# Side-chain replacements in a minibinder against FapR

The target is FapR, a transcription factor that regulates fatty acid synthesis in Bacillales. The site combines an exposed β-strand with neighbouring loops and helices, offering backbone hydrogen-bonding groups, aromatic rings and arginines.

The target sequence, possibly a single domain, is: MRLSKGERQKKLQRALESEPFLTDEEMARRYGVSIQTIRLDRMELGIPELRERIKHMAEKNFDQVRSLGLEEVIGQVTELKLDHSGTSELQIREEHVFARHRIARGHHLFAQANSLAVAVVDAELVLTATAGIRFVRPVRLGETCVAHARVIHVTSHRTQVDVRTLVGEETVFQGIFDVYRSKEDQ

The starting minibinder, of 65 residues, is: MEQIFEEPTFKGNLQELWQDEEDGKFYLFLETEDGTKPASYPPIFGDFTITFDNDKETVTITDNR

Predicted structure:
């Protein structure tokens, strides 16, 4: 049984009073919710990010873990031809869906597609500059999302990647990602 | 302070998308000069489009139904 939002936020606030450096990951595990749910709770409660909370205590050089590993390729890469194409697979499981509706939360499909688009570009520094993405239909628990990325256009500073995500033969998500390549990568 | 305009276009660089499991809203974490600010869009499950452009610092959500 999950706590209500109000109950969770009250407990989170009290926990941070006694343990001010709890990470969003630790709080997510403690309350059985996603890291992003904790982030939203902190924002609504006016609680600063961990980096800001730590600043006062340590000026030492610590590596900082970014919130929710956006750098990681989401799903399992099954094919990768740099500057050409790539494929990844993501099976939709309980952690990806709304419990009552068993429909995947849309940011998982976006994360799979965006991370694959970044991964296919052969450069040390790659940043998504623009994207147009379409969520075609809801994806359900147990479906496997196969994302197909294809480089479709290259300019001096940008690479355009088309990503189409299929369940079986059906397109469920599609996006065109313009990613920026650093000139200094030369 | 949330934007009071429920328009399809939001100002800021899209740092992260999140569809909340409790209320079904899409949350946009937008990087601005004043730090990361949340914005939200009512629950939507398909068919819809999100367009973001970090050069123009905008995010647009379009309901395709």
């Amino acid at each position: 049984m999950r706590l209500s939002k109000g109950e969770r936020q009250k407990k989170l606030q009290r926990a941070l009073e006694s343990e001010p450096f709890l990470t969003d990951e630790e709080m997510a595990r403690r309350y059985g919710v996603s890291i992003q749910t904790i982030r939203l709770d902190r924002m609504e409660l006016g609680i600063p990010e961990l980096r800001e909370r730590i600043k006062h205590m340590a000026e030492k050089n610590f590596d900082q873990v970014r919130s929710l590993g956006l750098e990681e390729v989401i799903g399992q890469v099954t094919e990768l031809k740099l500057d050409h194409s790539g494929t990844s697979e993501l099976q939709i499981r309980e952690e990806h869906v709304f419990a009552r509706h068993r429909i995947a939360r849309g940011h998982h499909l976006f994360a799979q597609a965006n991370s694959l688009a970044v991964a296919v570009v052969d450069a040390e520094l790659v940043l998504t500059a623009t994207a147009g993405i379409r969520f075609v239909r809801p994806v359900r628990l147990g479906e496997t999302c196969v994302a197909h990325a294809r480089v479709i256009h290259v300019t001096s500073h940008r690479t355009q990647v088309d990503v189409r995500t299929l369940v079986g033969e059906e397109t469920v998500f599609q996006g065109i990602f313009d990613v920026y390549r650093s000139k200094e990568d030369q | 302070m949330e934007q009071i305009f429920e328009e399809p276009t939001f100002k800021g660089n899209l740092q992260e998308l999140w569809q909340d499991e409790e209320d079904g809203k899409f949350y946009l974490f937008l990087e601005t000069e004043d730090g990361t600010k949340p914005a939200s869009y009512p629950p939507i499950f398909g068919d819809f489009t999100i367009t973001f452009d970090n050069d123009k610092e905008t995010v647009t959500i379009t309901d395709n139904r």

All structures and binding outcomes described here are computed predictions, not measurements. Each design is made from, and compared with, the best design so far.

## 1. F26D and F48T

Binder F26 rests against target G106, while binder F48, in the fifth strand, meets target F135 through both packing and a backbone hydrogen bond. The design is far inferior to the start by the score, and no reliable pose is predicted. Exchanging aromatic rings for small polar groups probably removes nonpolar packing, though neither replacement is isolated.

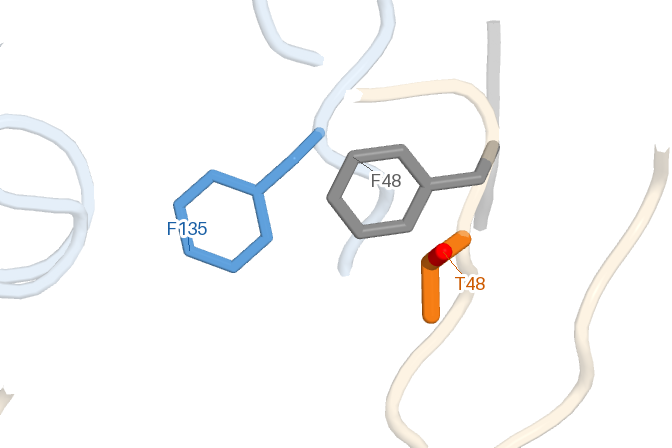
F48T beside target F135, with the old side chain gray, the new one orange and the target blue. In every panel, a dashed line is a polar contact in that particular model; a bond that most other predictions lack is treated as absent in the text.

## 2. D20L and F48M

Binder D20 grazes target F98, and binder F48 lies against target F135. By the score this pair is far inferior, leaving the binder's placement uncertain. Flexible methionine may be a poor substitute for a flat ring, but losing the aspartate could also matter.

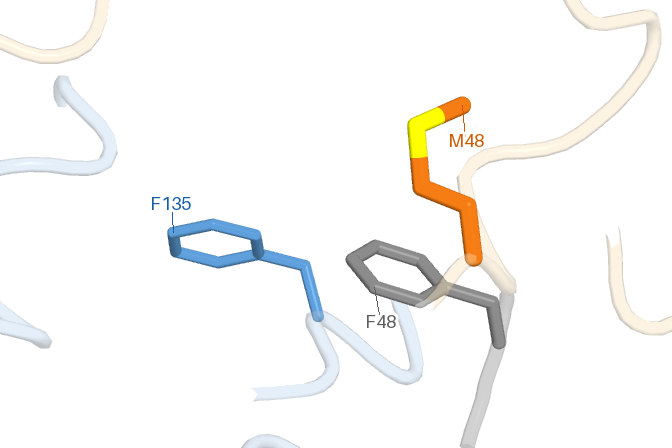
F48M beside target F135.

## 3. T49I and D53N

In the binder's fifth strand, T49 lightly touches target I133 and R134, and D53 packs against target T130. The result is far inferior by the score. With no dependable pose, the contacts cannot explain why such modest replacements cost so much.

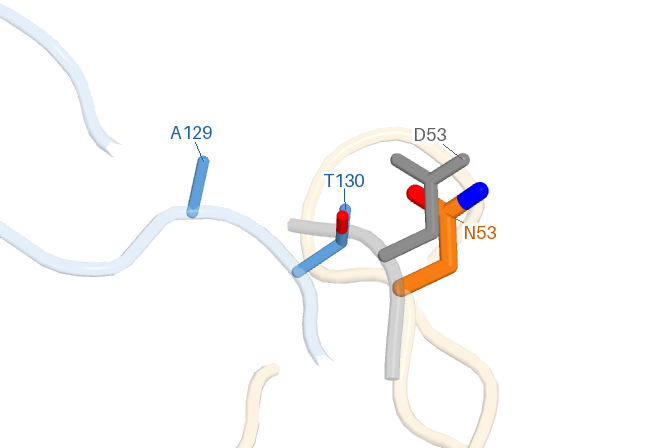
D53N beside target A129 and T130.

## 4. F48Y and F52V

Binder F48 contacts target F135. Binder F52 sits among target F110, T128, T130 and A131, pairing with the A131 backbone. This design is far inferior by the score and cannot be placed with confidence. Valine may underfill the space around position 52, or the tyrosine hydroxyl may suit position 48 poorly.

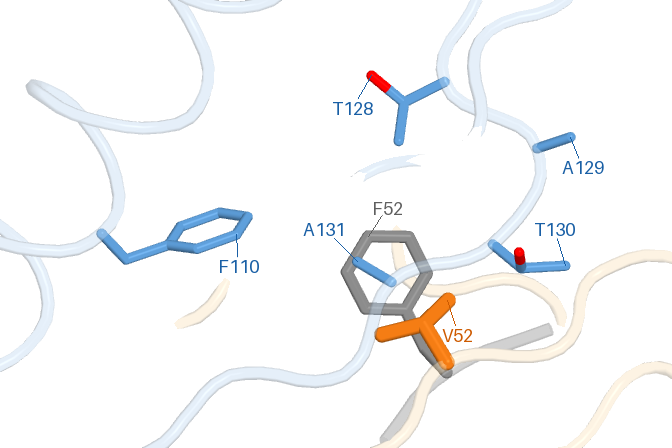
F52V laid onto the earlier pose, with target F110, T128, A129, T130 and A131.

## 5. W18F and Q19E

Binder W18 lies against target S34, Q36 and H107. Binder Q19 touches target F98 and hydrogen-bonds with target R105, G106 and H107. The replacements prove far inferior by the score, yielding no trustworthy pose. Glutamate lacks glutamine's amide donor, which could disrupt the bond to the target G106 backbone, although W18F may contribute.

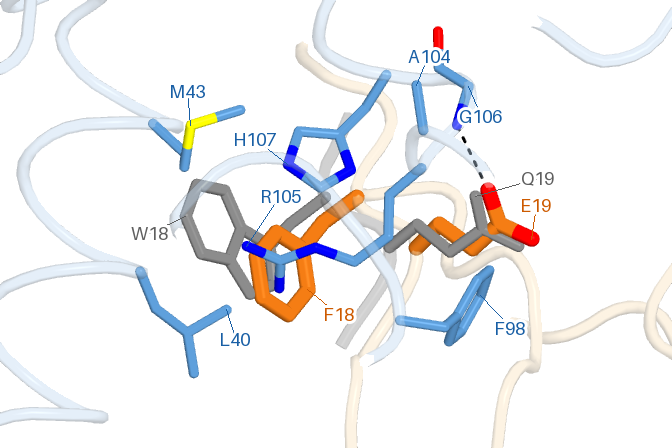
Q19E and W18F among target residues including F98, R105, G106 and H107.

## 6. Q15M and N54V

Binder Q15 has no persistent target contact, whereas binder N54 hydrogen-bonds to the backbone of target T128 and A129. By the score the design is far inferior, and its pose is unresolved. Valine cannot form side-chain hydrogen bonds and may distort the loop at position 54, but Q15M cannot be excluded as a cause.

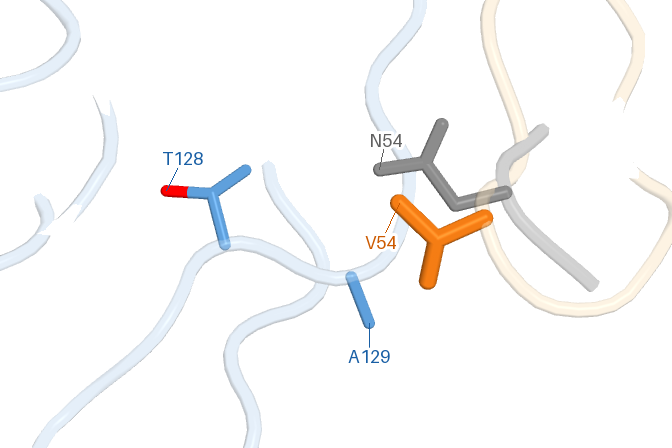
N54V beside target T128 and A129.

## 7. W18F and F29Y

Binder W18 contacts target S34, Q36 and H107, and binder F29 brushes target Q36. The design is about level by the score, so the start is retained. F18 now meets target R105 and H107, while Y29 makes no lasting contact. A smaller ring seems tolerable at position 18, pointing to Q19E as the likelier problem in design 5.

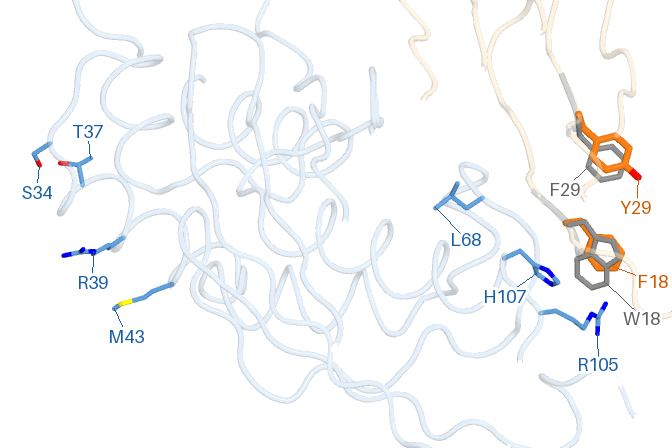
W18F and F29Y among target residues including S34, R105 and H107.

## 8. G46L

Binder G46, in a loop, only skims target F135. Its replacement is inferior by the score. Yet L46 reaches target R137, binder F45 gains target I103, and binder D47 pairs with the target F135 backbone. These added contacts do not explain the decline; the loop may need glycine's conformational freedom.

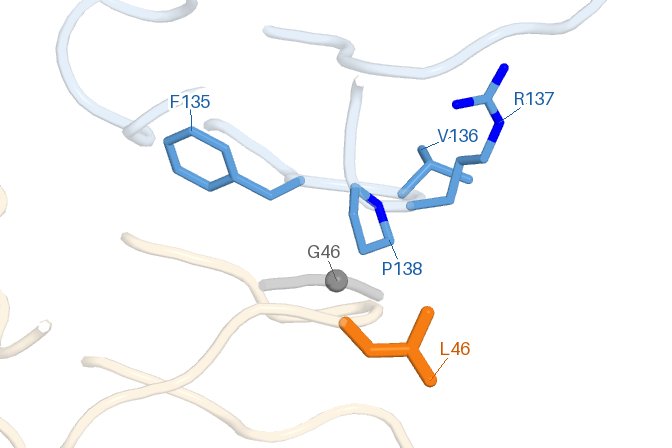
G46L beside target F135, V136, R137 and P138.

## 9. T49S and T51F

Binder T49 has marginal contact with target I133 and R134, as does binder T51 with target A131 and G132. This design is superior by the score, and both replacements are carried forward. S49 remains peripheral, while F51 packs against target A131. A broad ring plausibly covers the strand where small side chains leave it exposed, although the serine may share the credit.

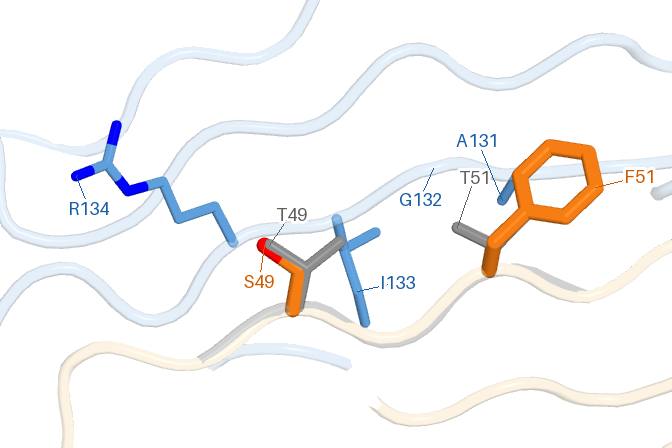
T51F and T49S beside target A131, G132, I133 and R134.

## 10. I50L and D55Q

Binder I50 pairs with the target I133 backbone and packs against I133 and F135. Binder D55 forms a salt bridge with target R158, and both touches and hydrogen-bonds to target Y180. The outcome is essentially unchanged by the score, and neither replacement is kept. L50 loses target F135 and Q55 loses the salt bridge, but their other contacts persist, suggesting that the lost ones are dispensable.

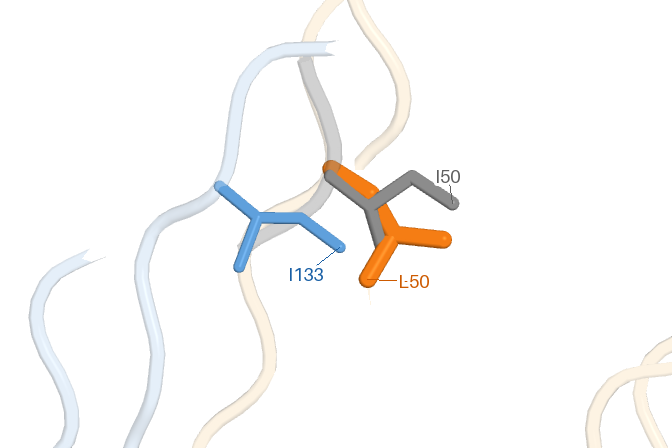
I50L beside target I133, with the old binder laid onto the new pose.

## 11. D20M and I50Y

Binder D20 sits at the edge of target F98, and binder I50 against target I133 and F135. Far inferior by the score, this design has no convincing pose. Tyrosine may be too bulky where leucine fits, though position 20 also changed, as in design 2.

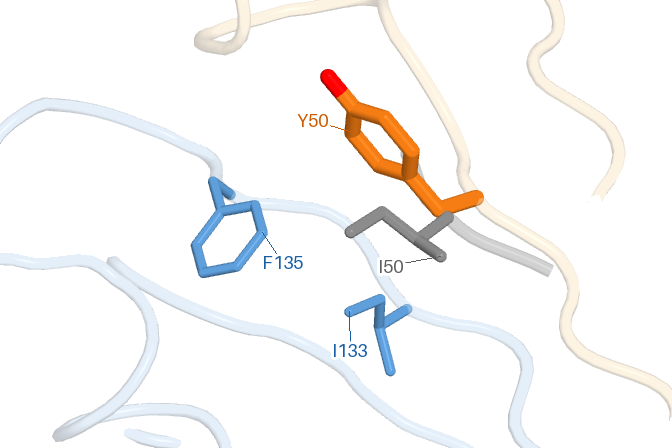
I50Y beside target I133 and F135.

## 12. S49D and I50V

Binder S49 grazes target I133 and R134, while binder I50 rests on target I133 and F135. The pair is far inferior by the score, with no reliable placement. Valine may lack the reach of isoleucine or leucine, or aspartate, a poor strand former, may disturb the backbone pairing.

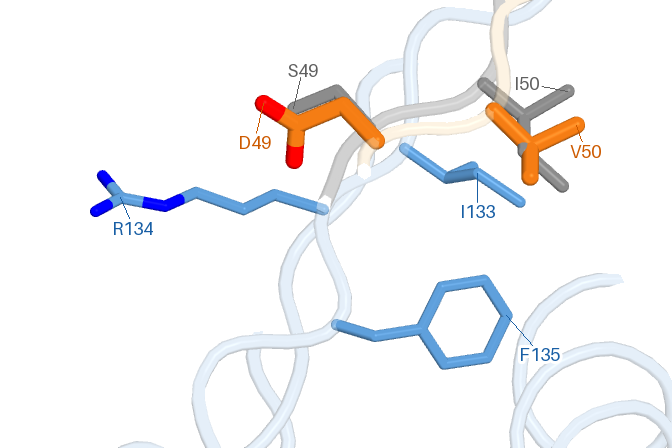
I50V and S49D laid onto the earlier pose, with target I133, R134 and F135.

## 13. W18F and F45E

In the best design so far, binder W18 touches target R105 and H107, and binder F45 touches target F98. By the score the variant is inferior. F18 keeps only target H107, and E45 merely brushes target I103 and P138. Binder E21 trades packing on target F98 for a salt bridge with target R105. Since W18F is tolerated in design 7, uncovering target F98 is the likelier cause.

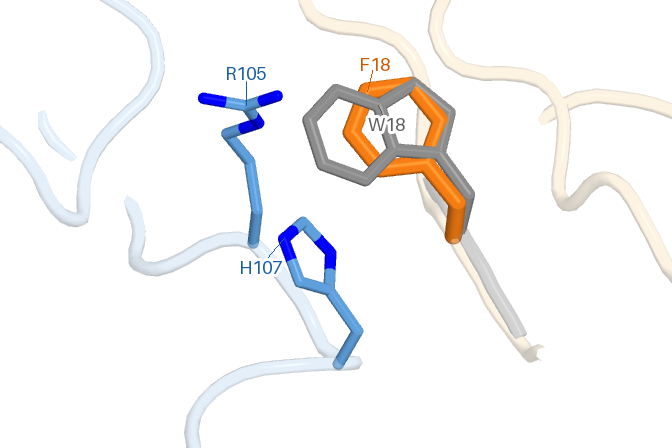
W18F beside target R105 and H107, with the old binder laid onto the new pose.

## 14. F26W

Binder F26, in the third strand, lies against target G106. The replacement is superior by the score and is kept. W26 retains G106 and extends to target H107 and F135, although binder E21 leaves target F98. The larger ring probably fills space between the target's helix and strand, consistent with the poor result of the design containing F26D.

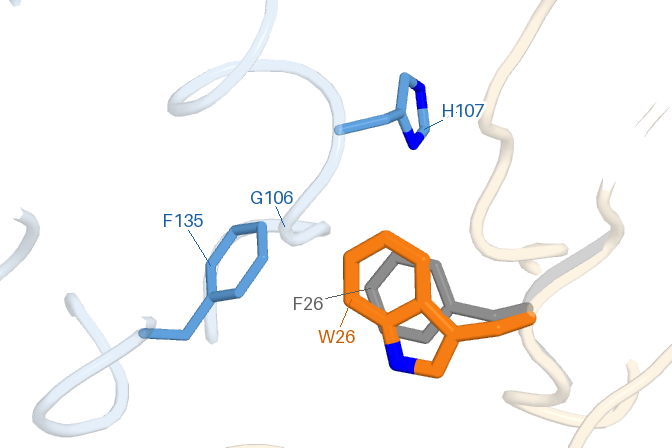
F26W beside target G106, H107 and F135.

## 15. N13K and E16S

Neither binder N13 nor E16 holds a steady target contact at this stage, although E16 forms a salt bridge with target R39 in the starting design. The pair is superior by the score and becomes part of the best design so far. The new residues also lack steady contacts, but the pose shifts and binder N54 loses its hydrogen bond to target T128. The contacts do not account for the gain.

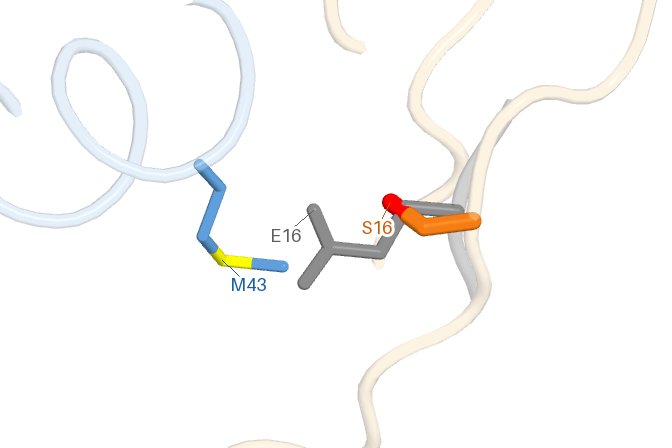
E16S and target M43, with the old binder laid onto the new pose.

## 16. S16L and Q19Y

Binder S16 has no stable target partner. Binder Q19 packs against target F98 and R105 and hydrogen-bonds along target R105 to H107. The design is far inferior by the score, and no credible pose emerges. Tyrosine, like glutamate, may fail to reproduce glutamine's hydrogen bonding, though neither is tested alone.

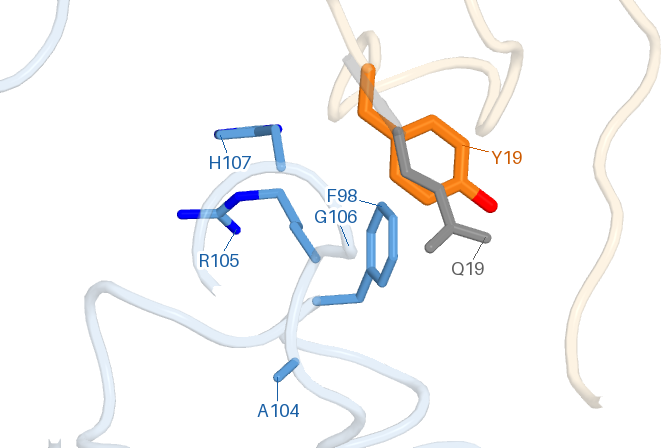
Q19Y among target F98, A104, R105, G106 and H107.

## What FapR asks of a binder

Design 15 is the best overall, carrying N13K, E16S, F26W, T49S and T51F. It is far superior to the start by the score, and its interface is confidently predicted.

Its sequence is: MEQIFEEPTFKGKLQSLWQDEEDGKWYLFLETEDGTKPASYPPIFGDFSIFFDNDKETVTITDNR

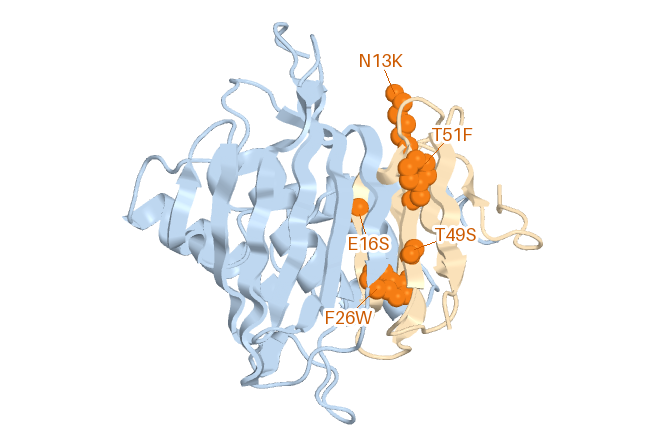
The final complex, with the target pale blue, the binder pale orange and side chains that differ from the start as orange spheres.

The predictions favor a binder whose backbone at F48, I50, F52 and N54 pairs with target F135, I133, A131 and A129, respectively. Along this stretch they favor phenylalanine at binder positions 48, 51 and 52, isoleucine or leucine at 50, and asparagine at 54, although the evidence comes from paired replacements. Binder D47 and D55 add flanking salt bridges to target R134 and R158, the latter apparently optional.

Around target F98 and R105 to H107, the predictions favor an aromatic ring at binder position 18, glutamine at 19 and phenylalanine at 45. Tryptophan at 26, spanning the target's helix and strand, is the only gain traced to a single replacement.

They disfavor leucine in place of binder G46 and, less certainly, shrinking the rings at 26 and 52, placing a charge at 45, or replacing Q19 or F48. More contacts alone do not ensure better predicted binding.